Antibody variants against a Brevibacterium Lsr2 family protein

A proline set within a helix marks this site on an Lsr2 family protein from Brevibacterium. The binder is an antibody Fv. All structures and binding effects described here come from a prediction model, not from laboratory measurement.

Target: MARALIESIADDLDGTPITSDDEGRSLRFTLDRVTYEIDLTHDHIDELATALQPFIAVARKRRVASSRQPRSHRDKEQLDAIRRWAREAGYEVSDHGRIPQAVEDAYSKAH

Starting antibody: VH: EVTLKESGPALVKPTQTLTLTCTFSGFSLSTFLMGVGWIRQPPGKALEWLANIFYSNSKYYNPSLKNRLTISKDTSKNQVVLTMTNMDPVDTATYYCARIYLTVIDVWGQGTMVTVSS VL: DIQMTQSPSSLSASVGDRVTITCLASEDIYLNLAWYQQKPGKAPKLLIYAAIVLASGVPSRFSGSGSGTDYTLTISSLQPEDFATYYCQQHRSRVWTFGGGTKVEIK

Co-folded model of the target and the binder:
């Protein structure tokens, strides 16, 4: 729905159509100073996550700028839910814009 | 605090279908890369992985048991359900559900003992 | 399927001993190995993941090492609470497999 004009969103590795969040989604990742965006089926997301796991396990989690994240209806709803929860938990968050990493970490830990 | 609790019958007759429910709290299965898995352990024997389900509804099964297993989730109820058909006495085991983040189990349920006998 | 061969199947040791347990994968698993501790009547507990990373709250006497197909769990100075069964598990593939377990008993 959020991508109704773009029924053409597809897995960037093999062209498989992605018509809902159940089939796949857009991801961002940063290597050093370059941020990439990729559309993947969940199978390919799982492959990417598996490949990255050993590095993630020893890395220190850092805040990442995410202003170029692809927009979707579910992403917006998720962000609004995080903001609502955060305000109820006592965090300072704006009505829009970036959610602080500390807030996102707390939300993930609680959910 | 993250917790998971297994529920289901303690006794099942051979050929019947086992249905186990994992009810969890302290996390959401809608969180990116979050999953829940099932592992069993026959008395005095090693751990055996059964199935995983992830936030995306991706499902993975032990190939030796795949024709007998079905895993599903209800994210709004914080539940994951495992169904195993055609139970046999050899399937007598403690069944655990567990939280998975990325590819790692980090929290286990307490387990529930299931005995398969006439 | 990636087969995990764990050895020894059991060992006897005294408090203070250095204990090593090995786990061999049938193919490269690229550090995707976890170790679990299980005491009788209890659920397993995560000790180490990604071959070398200690889980939260795990004492520093536990360490993991290895690469490729060969992995080792080491307890540098065995304590009374460490008598348990230990399992390795590969998390490289979507089809998970556990080792057969190593029971560590008091001598």
């Amino acid at each position: 729905m959020a991508r109704a004009l773009i029924e053409s969103i597809a897995d960037d590795l093999d062209g498989t159509p992605i018509t809902s969040d159940d089939e796949g989604r857009s991801l961002r990742f940063t290597l050093d100073r370059v941020t990439y965006e990729i559309d993947l089926t969940h199978d390919h997301i799982d492959e990417l996550a598996t490949a990255l796991q050993p590095f993630i396990a020893v890395a220190r989690k850092r805040r990442v700028a995410s202003s170029r994240q692809p927009r979707s209806h579910r992403d917006k709803e998720q962000l609004d839910a995080i903001r609502r929860w955060a305000r109820e938990a006592g965090y300072e968050v704006s009505d829009h814009g970036r959610i602080p990493q500390a807030v996102e970490d707390a939300y993930s830990k609680a959910h | 605090e993250v917790t998971l609790k297994e529920s289901g019958p303690a006794l099942v007759k051979p050929t019947q279908t086992l249905t186990l429910t994992c009810t969890f709290s302290g996390f959401s299965l809608s969180t990116f890369l979050m999953g829940v898995g099932w592992i069993r352990q026959p008395p005095g024997k090693a751990l055996e992985w059964l199935a995983n389900i992830f936030y995306s509804n991706s499902k993975y099964y032990n190939p030796s048991l795949k024709n007998r297993l079905t895993i599903s989730k209800d994210t709004s109820k914080n539940q994951v359900v495992l169904t195993m058909t055609n139970m046999d006495p050899v399937d007598t085991a403690t069944y655990y559900c567990a939280r998975i983040y990325l590819t790692v189990i980090d929290v286990w349920g307490q387990g529930t003992m299931v005995t398969v006998s006439s | 399927d990636i087969q995990m061969t764990q050895s020894p199947s059991s060992l006897s040791a005294s408090v203070g001993d250095r204990v090593t347990i090995t786990c061999l994968a049938s193919e490269d698993i690229y550090l995707n190995l976890a170790w679990y501790q299980q005491k009788p009547g209890k659920a397993p507990k995560l000790l180490i993941y990604a071959a070398i990373v200690l889980a939260s709250g795990v004492p520093s006497r536990f360490s993991g090492s290895g690469s490729g197909t060969d992995y080792t769990l080491t307890i540098s100075s065995l304590q009374p609470e460490d008598f348990a069964t230990y399992y390795c598990q590969q998390h490289r593939s979507r089809v998970w497999t556990f080792g057969g377990g190593t029971k560590v008993e008091i001598k």

Numbering is sequential along each chain. Antibody residues are labelled heavy or light, and all others belong to the target. Each candidate is built on and compared with the current lead, initially the starting antibody.

Problem: Light R94, in CDR-L3, hydrogen-bonds to the backbone of D43. Is light R94K predicted to lose affinity?

Solution: No, it gains predicted affinity and becomes the current lead. The lysine rests against D43 and forms a salt bridge with E47, a charge pairing that probably explains the gain.

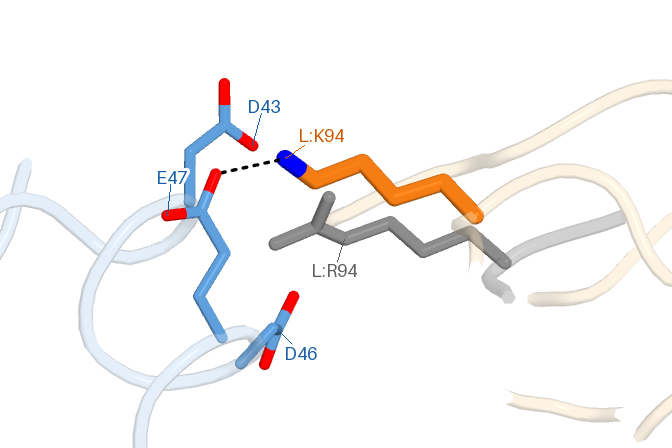
Light R94K near D43, D46 and E47, with the old side chain gray, the new one orange and target residues blue. The close-ups each come from a single predicted structure, whose polar contacts are dashed; only those that persist from model to model count as bonds in the text.

Problem: Light V53, in CDR-L2, sits against A57. Is it correct to expect light V53L to outperform the current lead?

Solution: Incorrect; it is predicted to underperform badly. No reliable binding arrangement emerges, so contacts cannot explain why.

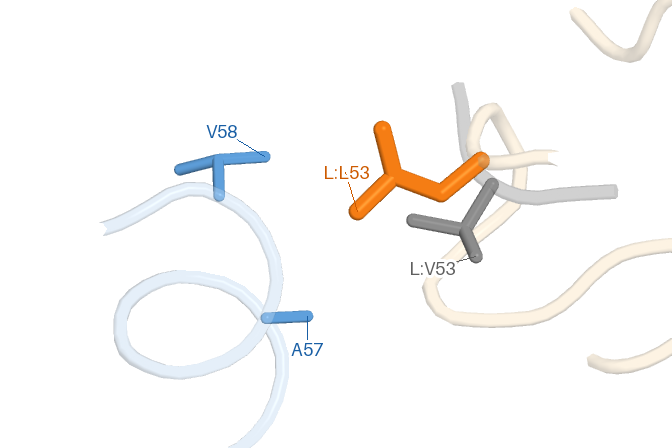
Light V53L near A57 and V58.

Problem: Heavy S58, in CDR-H2, grazes H42 and D46. Heavy S58N would impair modelled recognition. True?

Solution: Not true; modelled recognition improves, and the change is kept. Asparagine lies against H42 and hydrogen-bonds to its backbone, D43 and D46, although heavy Y60 loses a bond to D43. The longer amide apparently reaches partners that serine cannot.

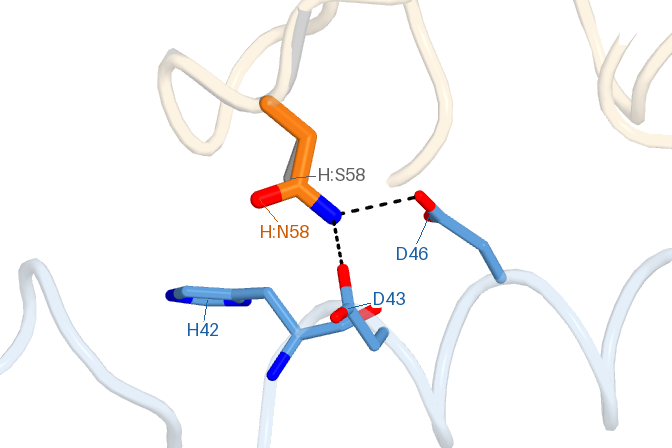
Heavy S58N near H42, D43 and D46.

Problem: Heavy Y60, in CDR-H2, presses against and hydrogen-bonds to D46, while light R92, in CDR-L3, skims T50. Does heavy Y60N + light R92K lose predicted affinity?

Solution: Yes, predicted affinity falls, and both changes are dropped. Light K92 still skims T50, but heavy N60 has no lasting contact. Losing the tyrosine's hold on D46 is the likely cause, though neither change is tested alone.

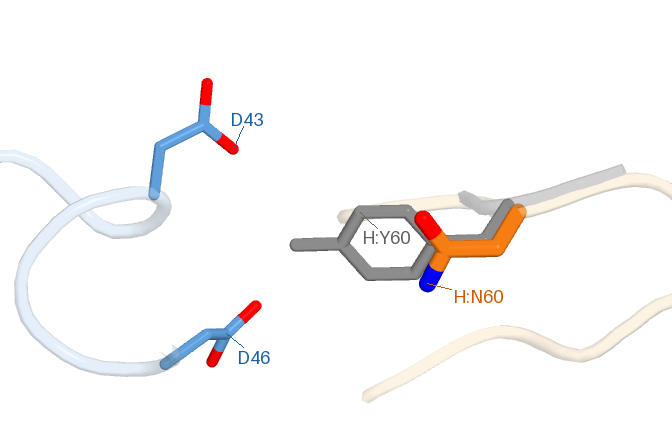
Heavy Y60N near D43 and D46.

Problem: Heavy F32, in CDR-H1, nestles against R25, L27 and I45, and heavy S56, in CDR-H2, meets H42. Is it correct that heavy F32Q + heavy S56T beats the current lead in computed binding?

Solution: Incorrect; computed binding is far worse, and the antibody cannot be placed reliably. Glutamine may suit that largely nonpolar patch poorly, but the threonine could also contribute.

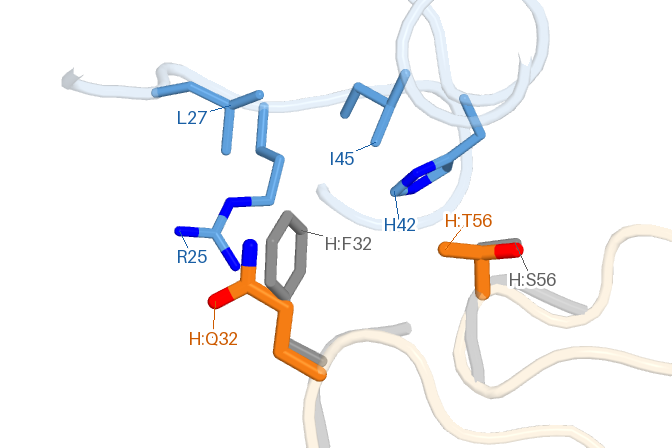
Heavy F32Q + heavy S56T, overlaid on the earlier pose, near R25, L27, H42 and I45.

Problem: Heavy L33, in CDR-H1, leans on A49. Heavy L33G would impair predicted recognition. True?

Solution: True, predicted recognition suffers greatly. Glycine makes no stable contact, and removing the side chain may leave a gap or loosen the loop.

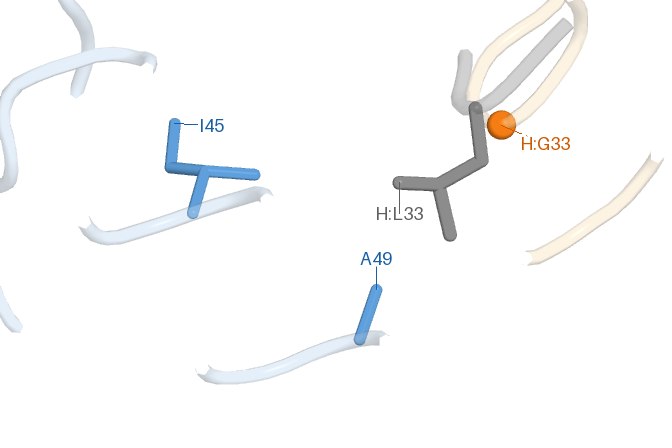
Heavy L33G near I45 and A49.

Problem: Light V53F puts an aromatic ring in place of the valine touching A57. Does this candidate lose modelled affinity?

Solution: Yes, modelled affinity drops sharply. The ring contacts V58 instead of A57, and light I52 loses V58. The bulkier side chain seems to displace its neighbour.

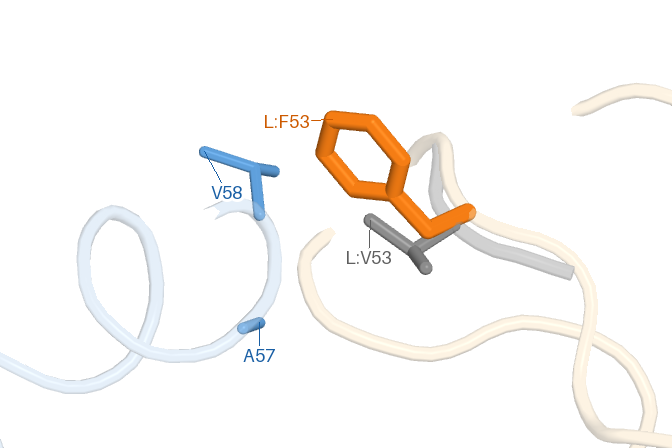
Light V53F near A57 and V58.

Problem: Heavy N58 hydrogen-bonds to D43, D46 and the H42 backbone. Is it correct to predict that heavy N58Y outperforms the current lead?

Solution: Incorrect; predicted performance is on par, so asparagine stays. Tyrosine lies against E23, H42 and D43 and hydrogen-bonds to the E23 backbone, while heavy Y60 regains its bond to D43. These contacts plausibly offset those lost.

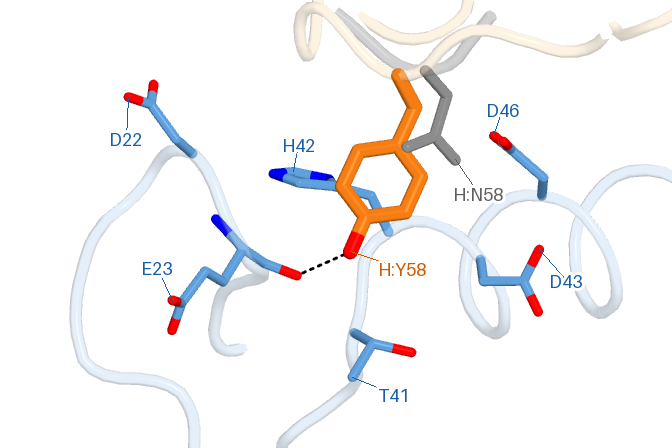
Heavy N58Y near E23, H42, D43 and D46.

Problem: Light V53P, replacing the valine beside A57 with proline, would impair computed recognition. True?

Solution: True, computed recognition is impaired. Proline touches both A57 and V58, but light I52 again loses V58. That loss, or proline's constraint on the backbone, may be responsible.

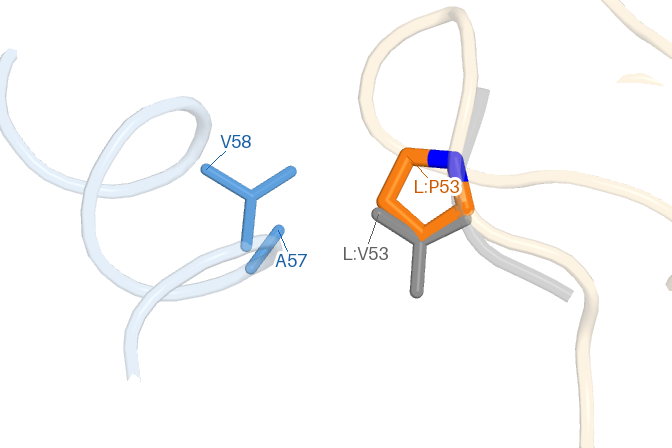
Light V53P near A57 and V58.

Problem: Heavy F32 covers R25, L27 and I45, and heavy N58 bonds with H42, D43 and D46. Is heavy F32E + heavy N58T expected to lose affinity?

Solution: Yes, the expected loss is large. Glutamate forms a salt bridge with R25 but leaves L27 and I45, threonine only brushes H42 and D46, and heavy L33 loses A49. New polar contacts, here and elsewhere, apparently cannot compensate, though each change's share is unknown.

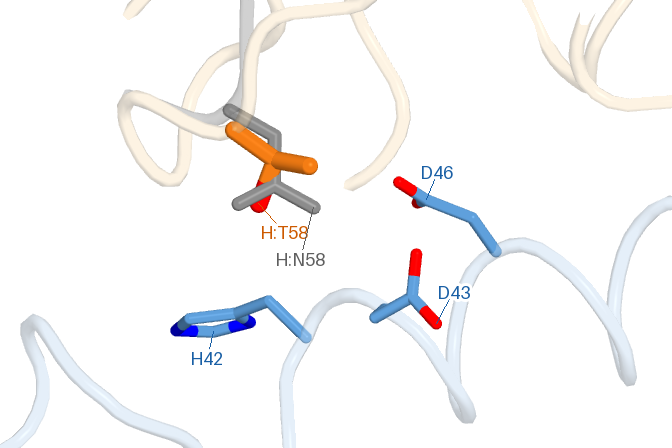
Heavy N58T near H42, D43 and D46.

Problem: Light V53Y exchanges the valine against A57 for tyrosine. Is it correct that this candidate surpasses the current lead in modelled binding?

Solution: Incorrect; modelled binding falls far short. Like phenylalanine, tyrosine shifts to V58 at the expense of light I52. Heavy L102 also loses I56. A large ring appears to fit poorly here.

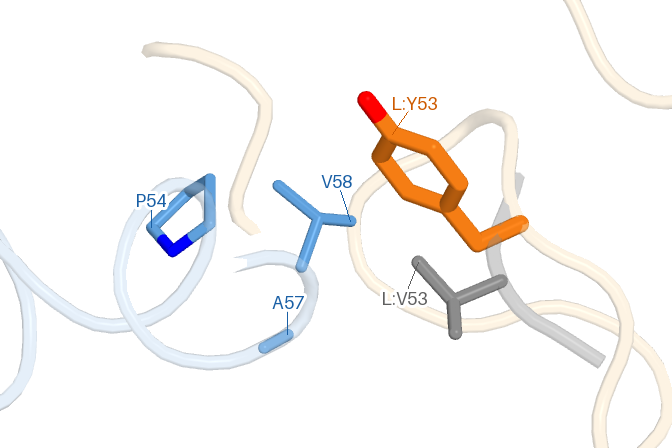
Light V53Y near P54, A57 and V58.

Problem: Heavy Y55, in CDR-H2, grazes H42 and I45, and light N32, in CDR-L1, just reaches T50, Q53 and P54. Heavy Y55T + light N32L would impair predicted recognition. True?

Solution: Not true; predicted recognition stays about steady, and the current lead stands. Leucine settles on T50 and P54, while threonine has no lasting contact. Heavy F32 loses R25 and L27, and heavy L102 loses I56, so gains and losses may cancel.

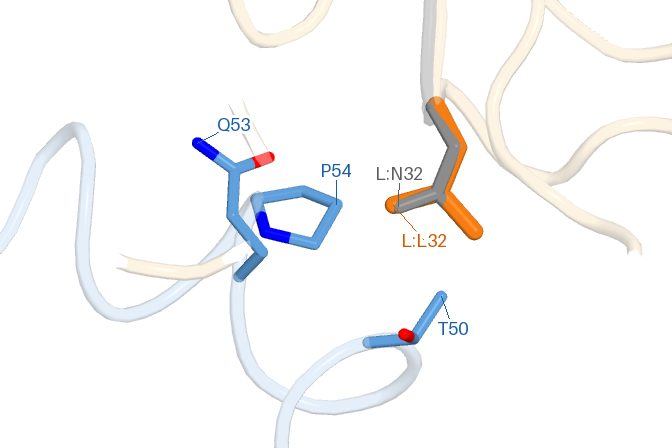
Light N32L near T50, Q53 and P54, with the old binder overlaid on the new pose.

Problem: Light A50, in CDR-L2, rests on P54. Does light A50L lose computed affinity?

Solution: Yes, computed affinity falls steeply, with no dependable model of the complex. Leucine may be too large for the space against the proline.

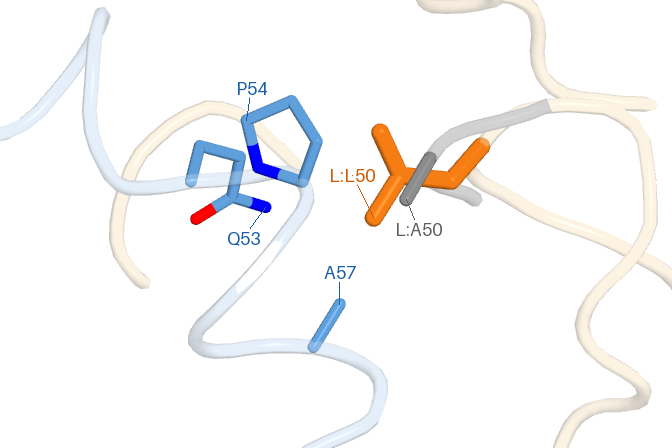
Light A50L near Q53, P54 and A57.

Problem: Heavy L33 touches A49, and heavy T103, in CDR-H3, touches A49 and T50. Is it correct to expect heavy L33H + heavy T103M to outperform the current lead?

Solution: Correct; it is predicted to bind better, and both changes are kept. Methionine retains A49 and T50, while histidine only brushes R25, I45 and A49. Heavy Y55 gains a hydrogen bond to R25 and light K94 a salt bridge with D43, although heavy F32 loses L27 and I45 and heavy N58 loses its bond to the H42 backbone. The new polar contacts may drive the gain, but neither change can be credited alone.

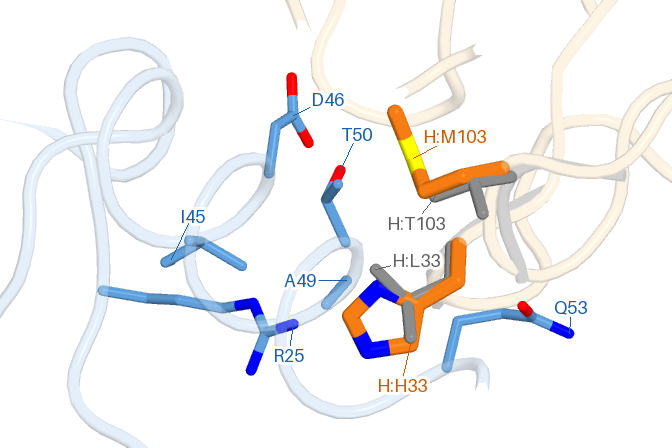
Heavy L33H + heavy T103M near R25, I45, A49 and T50.

Problem: Heavy Y55 now hydrogen-bonds to R25, and heavy S56 meets H42. Heavy Y55F + heavy S56D would impair modelled recognition. True?

Solution: True, modelled recognition is severely impaired, and no trustworthy arrangement emerges. Phenylalanine lacks the hydrogen-bonding hydroxyl, and aspartate adds negative charge near an acidic helix, so either could be at fault.

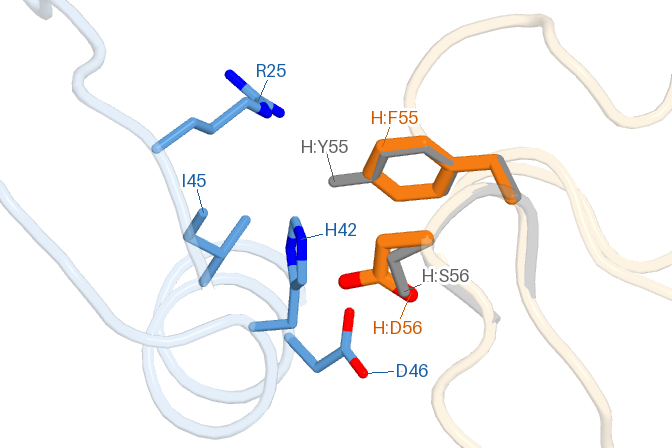
Heavy Y55F + heavy S56D, overlaid on the earlier pose, near R25, H42, I45 and D46.

The best design overall carries light R94K + heavy S58N + heavy L33H + heavy T103M. It is predicted to bind far better than the start, with moderate confidence in its modelled interface.

Final antibody: VH: EVTLKESGPALVKPTQTLTLTCTFSGFSLSTFHMGVGWIRQPPGKALEWLANIFYSNNKYYNPSLKNRLTISKDTSKNQVVLTMTNMDPVDTATYYCARIYLMVIDVWGQGTMVTVSS VL: DIQMTQSPSSLSASVGDRVTITCLASEDIYLNLAWYQQKPGKAPKLLIYAAIVLASGVPSRFSGSGSGTDYTLTISSLQPEDFATYYCQQHRSKVWTFGGGTKVEIK

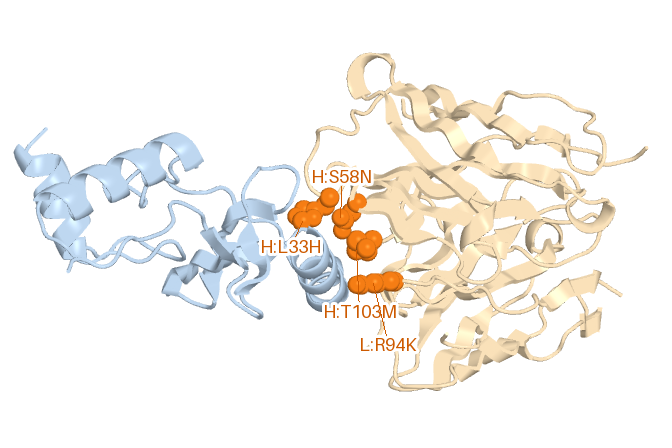
The final complex, with the target pale blue, the binder pale orange and side chains that differ from the start as orange spheres.

The predictions favor polar partners for the target's acidic helix: lysine at light 94 near D43 and E47, tyrosine at heavy 60 on D46, and asparagine at heavy 58, where tyrosine does about as well. Heavy S56 meets H42, while aromatic heavy F32 and heavy Y55 engage R25.

From A49 to V58, the favored partners are mostly nonpolar. Heavy M103, introduced together with heavy H33, covers A49 and T50, and heavy V104 meets Q53. Light L31 and light A50 rest on P54, light Y49 and light V53 on A57, and light I52 on V58.

The predictions favor keeping alanine at light 50 and valine at light 53, avoiding larger side chains at either, proline at light 53 and glycine at heavy 33. On the less direct evidence of paired changes, they also discourage polar replacements for heavy F32, shortening heavy Y60, and removing the heavy Y55 hydroxyl while placing an acid beside it.